Researcher: The target's only tryptophan lies on a strand within the site this nanobody covers. The protein is a DUF3343 domain-containing protein from a Clostridiales bacterium, and the sequence may be just one domain of it.

Target: MSQVLYTFSSSHTAMEAELLCEEMGHPCRLIPLPSMISAGCGLALLCPAASRGAVAGLLRQHQLETEGLYAGAGKVWEEMRDDLP

Starting nanobody, 125 residues: QVQLVESGGGSVQAGGSLRLSCAASGQTVSNYDWGWFRQAPGKEREGVAALFVDHDLTYYADSVKGRFTVSLDNAKNTVYLQMNSLKPEDTALYYCAAARPPLSVTKLEPGMDYWGQGTQVTVSA

Predicted structure:
Amino acid sequence: MSQVLYTFSSSHTAMEAELLCEEMGHPCRLIPLPSMISAGCGLALLCPAASRGAVAGLLRQHQLETEGLYAGAGKVWEEMRDDLP
Amino acid sequence: QVQLVESGGGSVQAGGSLRLSCAASGQTVSNYDWGWFRQAPGKEREGVAALFVDHDLTYYADSVKGRFTVSLDNAKNTVYLQMNSLKPEDTALYYCAAARPPLSVTKLEPGMDYWGQGTQVTVSA
């Protein structure tokens, strides 16, 4: 799995997360929330898998609450457990 | 270098449909992310639809959601915008644009590397 996807309860939080990652030099970007994850509208933060630990720490440090975390490549996403690093 | 040529614009009465085409040359359409934009007189250009090809995901502005559909035809090397249930408010010059990945949904217009010339869509009441 070459990418990870963070989901959020609001678009405001997702946009804050993208800005923070950009400021800190992480190559993350917002994409539309994939329908296989949720039928609703929204945004998700797409990051390289290699950036997962650093991005997770950054989001936690700035209290940007995530709703979910998924691992994937391209069109396929698999939910990751909360206890994974 | 990629060249983009829009076609399919024209005049239609409200409630009608049009399909815009964006023919690409020089590169394969599946190598890029795509956007459709429109600019009405006196207004700033706005993104109406985007296609994130690697993820098979689409974005639509709220004003067109449910009425417009973006799609890609690899065999014809062409990107389409199907516009249904057209309203006078949809009157604008429509542009297709291509982005080298990665594209962010919050930075659609500045993320585009190549632009077509635009095709006029006019919707009469």

How do they meet?

Modeller: Every structure and outcome here is predicted by computer, not measured. Numbering runs sequentially along each chain, without an antibody scheme.

In the binder's CDR2, F52 and L57 rest on the target's I31 and P32, with L57 also reaching P34. Binder H55 lies against target L46, G74 and that tryptophan, W77. In CDR3, V105 pairs its backbone with target L30, while S104, T106 and K107 engage the target's helical glutamates, E18 and E22.

Researcher: The first trial is F52Y+L103Y+S104R. What happens?

Modeller: The predicted effect is strongly negative. No reliable binding pose emerges, so there are no new contacts to inspect. All three side chains grow, and the binder gives up the serine that hydrogen-bonds to target E18. Crowding is plausible, but the changes cannot be judged separately.

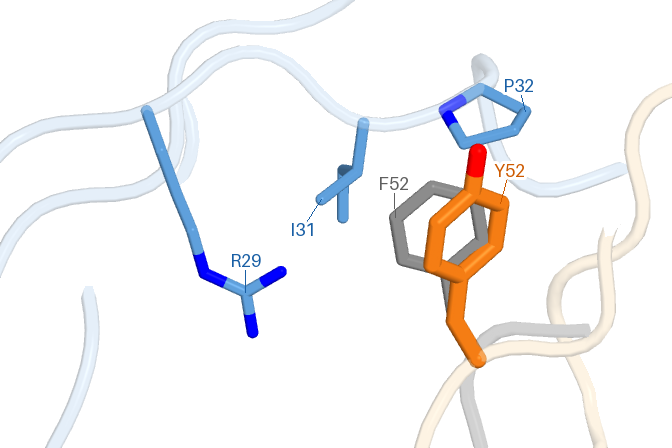
F52Y laid onto the earlier pose near target R29, I31 and P32, with the old side chain gray, the new one orange and target residues blue. Dashes in these pictures mark polar contacts in a single prediction; the text follows the consensus of the predictions, so the two can differ.

Researcher: What about H55Y+T58A+P110K?

Modeller: This scores above the starting design and becomes the baseline. Y55 meets the same target residues as histidine did, L46, G74 and W77, and its larger ring may cover them better. Binder position 58 still only grazes target P32, and 110 has no lasting contact. Elsewhere, binder S104 gains a hydrogen bond to the target's L30 backbone, and V105 now touches P32. The credit belongs to the three changes together.

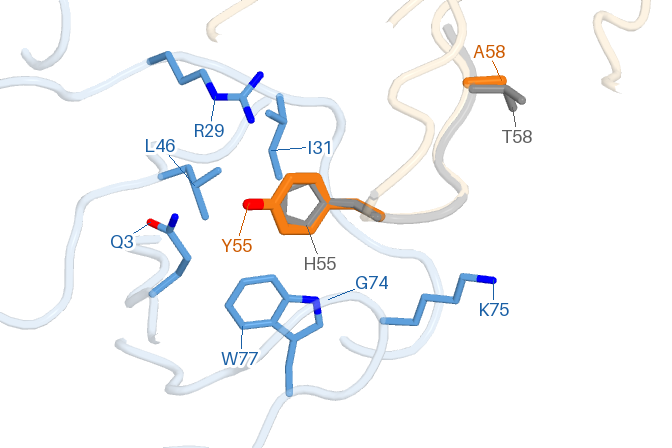
H55Y and T58A, with target residues including L46, G74 and W77.

Researcher: And W34F, in the binder's CDR1?

Modeller: It scores about level with the baseline and is not kept. Neither ring makes steady contact with the target, so the smaller aromatic appears tolerated without adding anything.

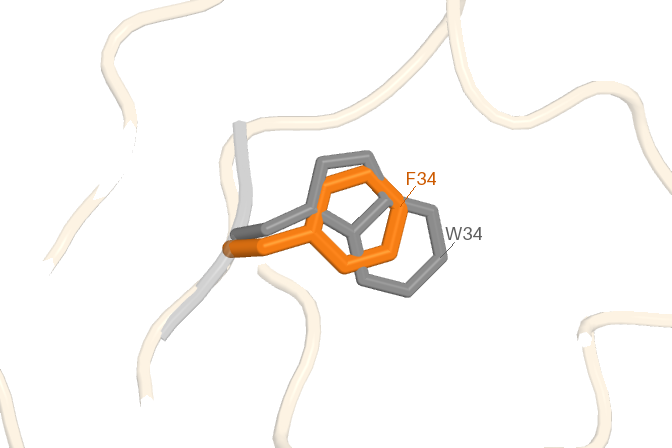
W34F, with no target residue close enough to be drawn.

Researcher: How does P101R fare in CDR3?

Modeller: It is expected to help, and it joins the baseline. The contacts do not explain why, since neither proline nor arginine stays in touch with the target. Removing proline's backbone constraint might let the loop settle differently, but that is conjecture.

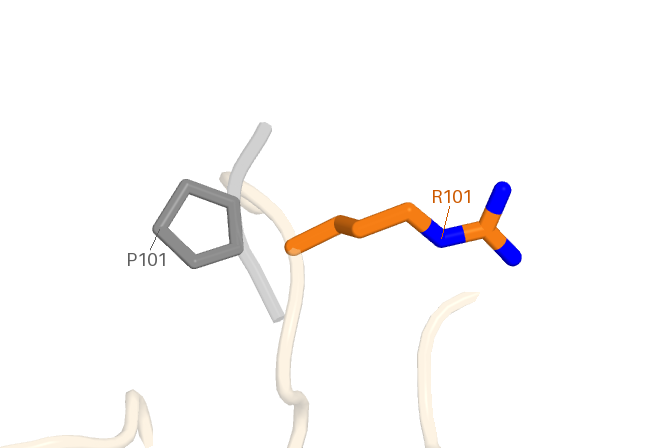
P101R, with no target residue within drawing range.

Researcher: Next door in the binder, what does P102V do?

Modeller: The modelled interface deteriorates, so proline stays. Valine leans on target R29 just as proline does, which leaves the loss unexplained by contacts. Its branching close to the backbone may suit this part of the loop less well.

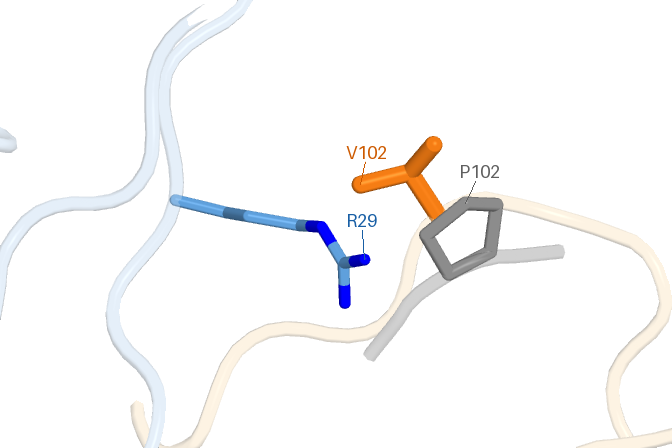
P102V beside target R29.

Researcher: What comes of Y32L in CDR1?

Modeller: The predicted effect is roughly neutral, and the baseline stands. This binder position has no persistent target contact with either side chain, so losing the ring and hydroxyl seems to matter little.

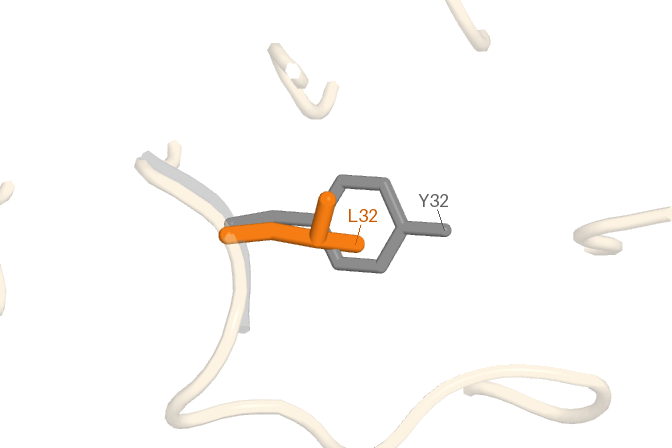
Y32L, with no target residue near enough to show.

Researcher: And L103G, in CDR3?

Modeller: That is expected to hurt, and leucine is retained. The binder's backbone hydrogen bond from this position to target R29 survives, so no broken bond accounts for it. Glycine may make the loop more flexible, raising the cost of holding it in place.

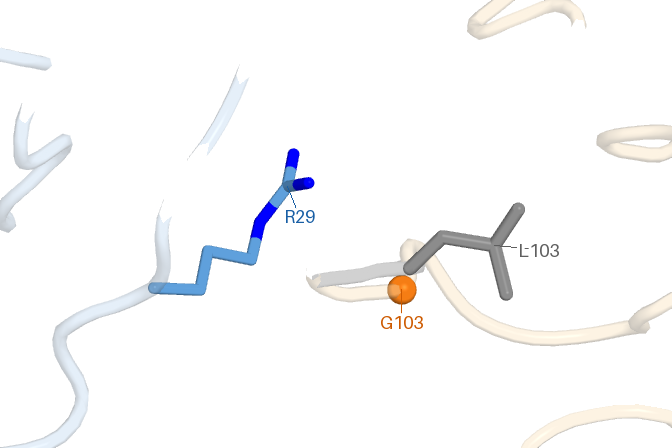
L103G next to target R29.

Researcher: How does L57Y turn out in CDR2?

Modeller: It scores far below the baseline and is dropped. Leucine fits against the target's I31, P32 and P34, whereas with tyrosine the binder has no dependable placement. I infer that there is too little room for a long, rigid ring beside this proline-rich stretch.

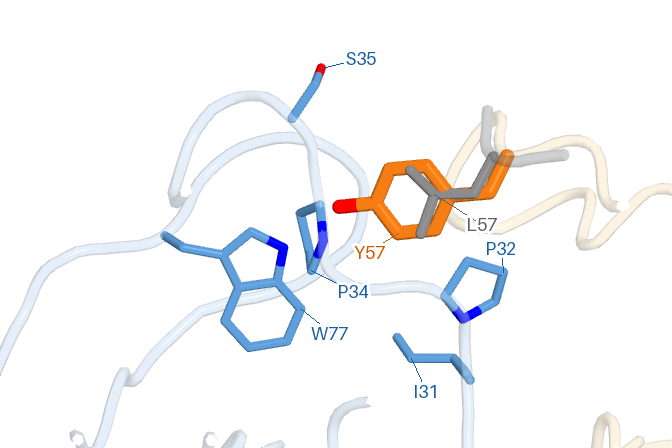
L57Y near target I31, P32, P34, S35 and W77.

Researcher: What does S104M do?

Modeller: The modelled interface deteriorates sharply, so the binder keeps serine. That small residue hydrogen-bonds to both target E18 and the L30 backbone while touching R29. Methionine is longer, has no hydroxyl and yields no convincing pose. The site probably needs a compact polar group, which would also fit the earlier trial containing S104R.

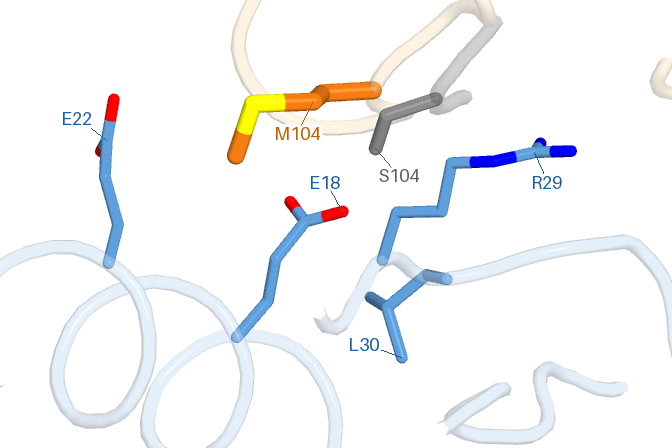
S104M among target E18, E22, R29 and L30.

Researcher: Back in CDR2, what about D56R?

Modeller: The predicted effect is negative, and aspartate remains. Both residues lie against target K75, but arginine puts a positive charge beside that positive lysine. Binder L57 also loses its contact with target I31, suggesting that repulsion nudges the loop out of position.

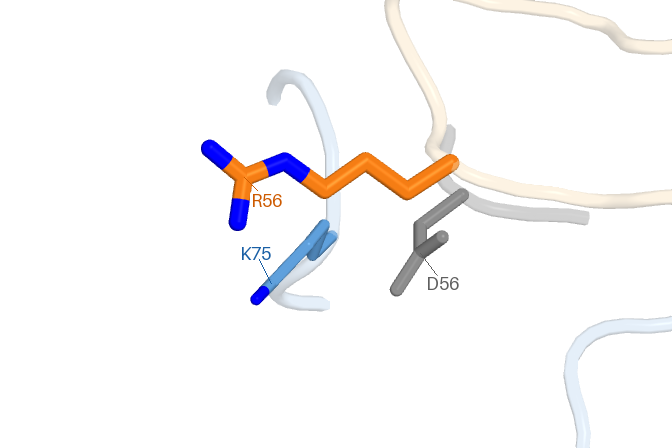
D56R alongside target K75.

Researcher: And F52M?

Modeller: It is expected to hurt badly and is not carried forward. Methionine still touches target I31 and P32, so the partners alone do not explain the size of the drop. A flat aromatic face stacks well on proline, and a flexible chain may be a poor substitute even though it is hydrophobic.

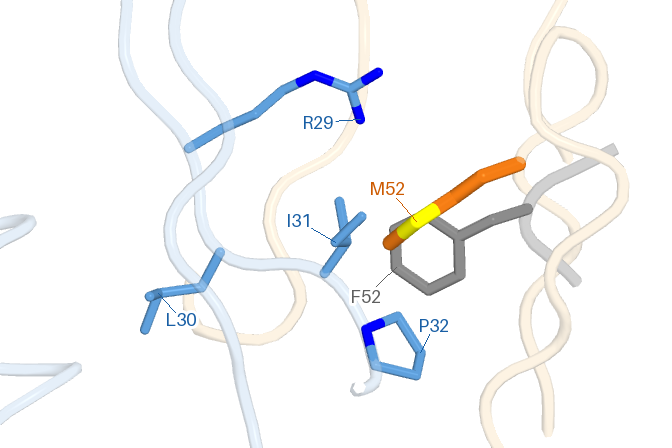
F52M with target R29, L30, I31 and P32.

Researcher: What happens with P102R?

Modeller: The prediction is essentially unchanged, and the baseline keeps proline. Arginine trades the contact with target R29 for a hydrogen bond to the target's P27 backbone. That may be an even exchange, so the earlier valine result does not mean proline is indispensable.

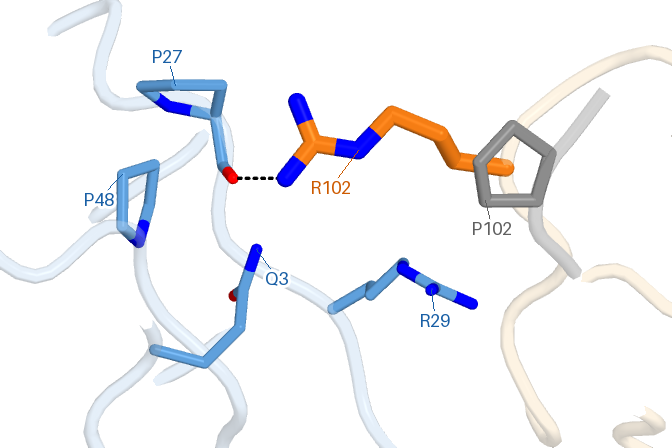
P102R near target Q3, P27, R29 and P48.

Researcher: How about V53T in CDR2?

Modeller: It scores much the same as the baseline and is set aside. Valine only brushes target K75, and the similarly shaped threonine has no stable contact. There seems little to lose here, and the added hydroxyl finds no target partner.

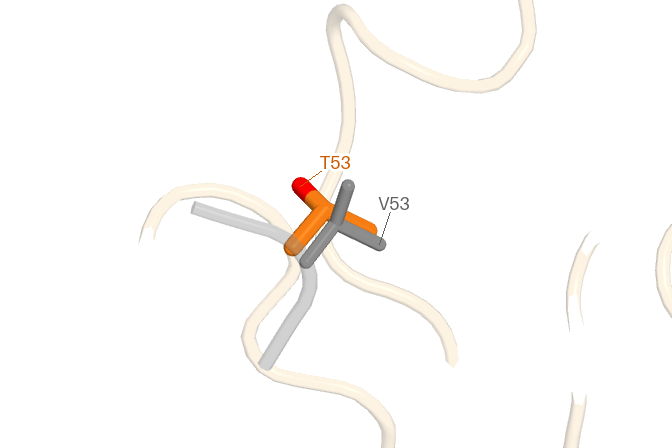
V53T, with no target residue close enough to appear.

Researcher: What is the result of L57Y+P102Y+T106S?

Modeller: The predicted effect is heavily negative, and none is kept. The model cannot settle on a pose. In the baseline, binder P102 touches target R29, while T106 rests on M15 and hydrogen-bonds to E18. Since L57Y alone also loses the pose, this says little about the other two changes.

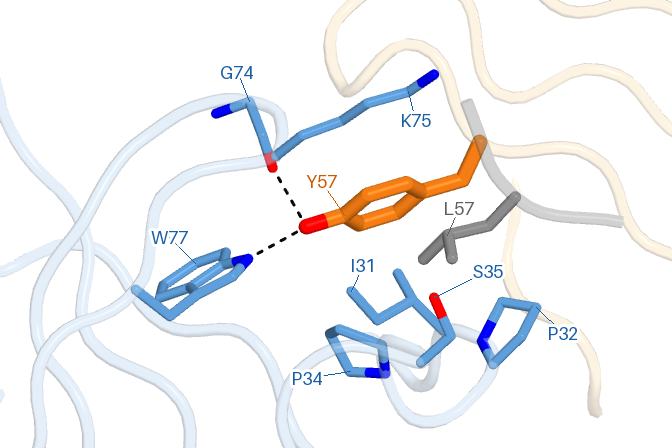
L57Y with target residues including I31, P32, P34 and S35.

Researcher: And K107E in CDR3?

Modeller: This scores below the baseline, so lysine stays. Binder K107 forms a salt bridge with target E22, while glutamate makes no lasting contact. An acidic side chain is probably unwelcome facing a helix that already presents E18 and E22.

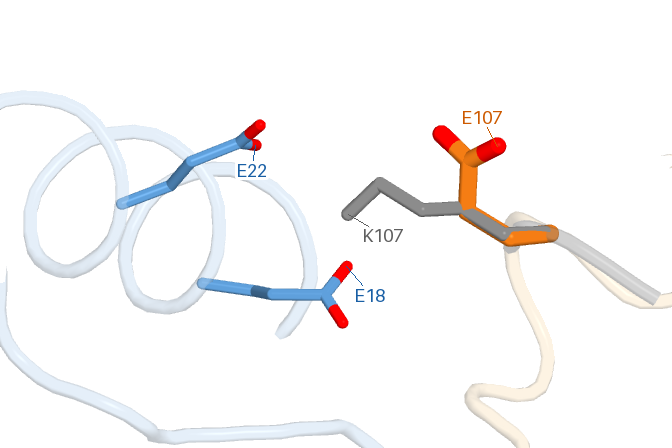
K107E opposite target E18 and E22.

Researcher: What does F52K+D56E+L57K give?

Modeller: The modelled interface deteriorates severely, and the baseline holds. No trustworthy pose remains. Two lysines replace the binder's nonpolar cover over target I31 and P32, and burying charge there would likely be costly. The conservative D56E, beside target K75, cannot be assessed in that company.

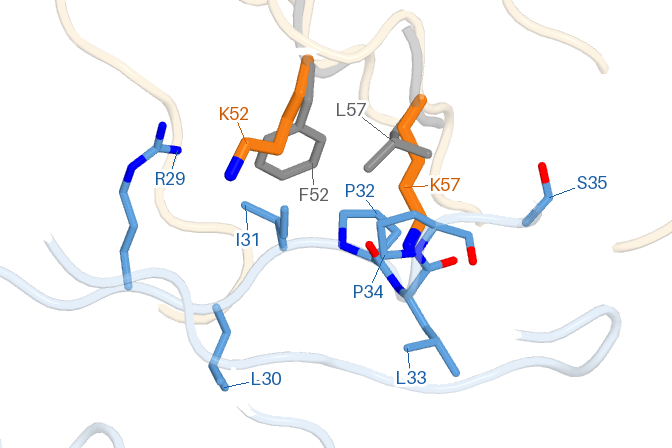
F52K and L57K laid onto the earlier pose, along target residues R29 to S35.

Researcher: And L57G?

Modeller: The modelled interface improves, making this the baseline. Glycine gives up leucine's packing on target I31, P32 and P34, and only skims P32 and L33. Binder S104 also loses its contact with target R29. However, binder D56 gains hydrogen bonds to target S35, including a backbone-to-backbone one. Removing the side chain probably lets CDR2 approach or bend toward the target loop, consistent with the poor showing of bulkier residues here.

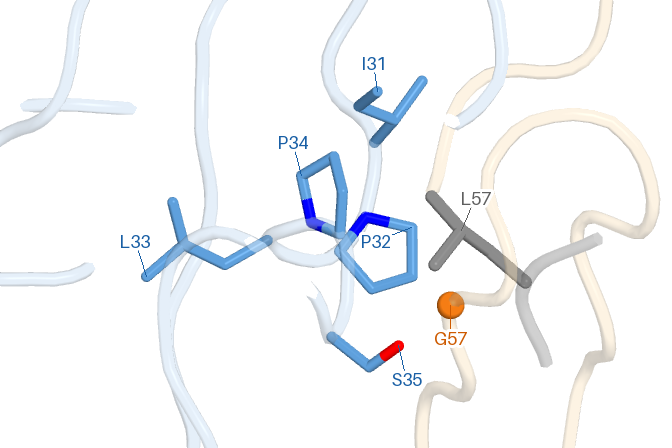
L57G beside target I31, P32, L33, P34 and S35.

Researcher: Which design is best overall?

Modeller: The one carrying H55Y+L57G+T58A+P101R+P110K. It scores far above the start, and its interface is predicted with confidence.

Final nanobody: QVQLVESGGGSVQAGGSLRLSCAASGQTVSNYDWGWFRQAPGKEREGVAALFVDYDGAYYADSVKGRFTVSLDNAKNTVYLQMNSLKPEDTALYYCAAARRPLSVTKLEKGMDYWGQGTQVTVSA

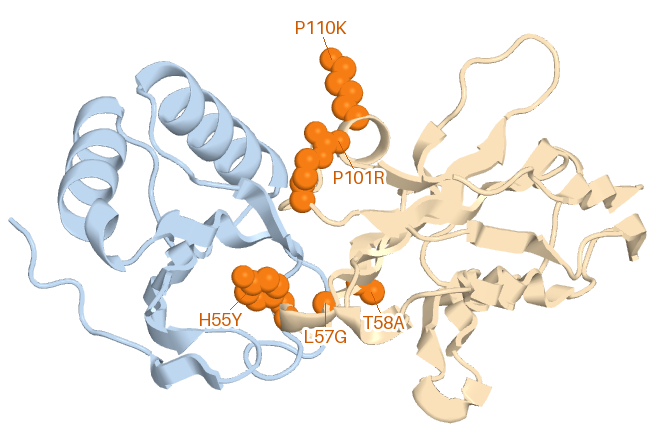
The final complex, with the target pale blue, the binder pale orange and side chains that differ from the start as orange spheres.

Researcher: So what does this target want from a binder?

Modeller: The predictions favor nonpolar cover over the target's I31 and P32, with polar contacts on either side. In CDR2, that means phenylalanine at 52, joined on target P32 by binder Y59. Glycine at 57 goes with aspartate at 56, which hydrogen-bonds to target S35 and lies against K75. Tyrosine at 55 covers target I31, L46, G74 and W77 and hydrogen-bonds to Q3 and R29, although its benefit is never isolated.

In CDR3, the favored design bonds the backbones of L103 and V105 to target R29 and L30, with the valine nestled against L30, I31 and L43. Small hydroxyl side chains at 104 and 106 serve target E18, and lysine at 107 pairs with E22. Arginine at 101 is favored without a visible contact.

In the binder, the predictions argue against bulk at 57 or 104, methionine at 52, valine at 102 and glycine at 103. They also disfavor like charges facing each other, whether a positive residue beside target K75 or a negative one opposite E22.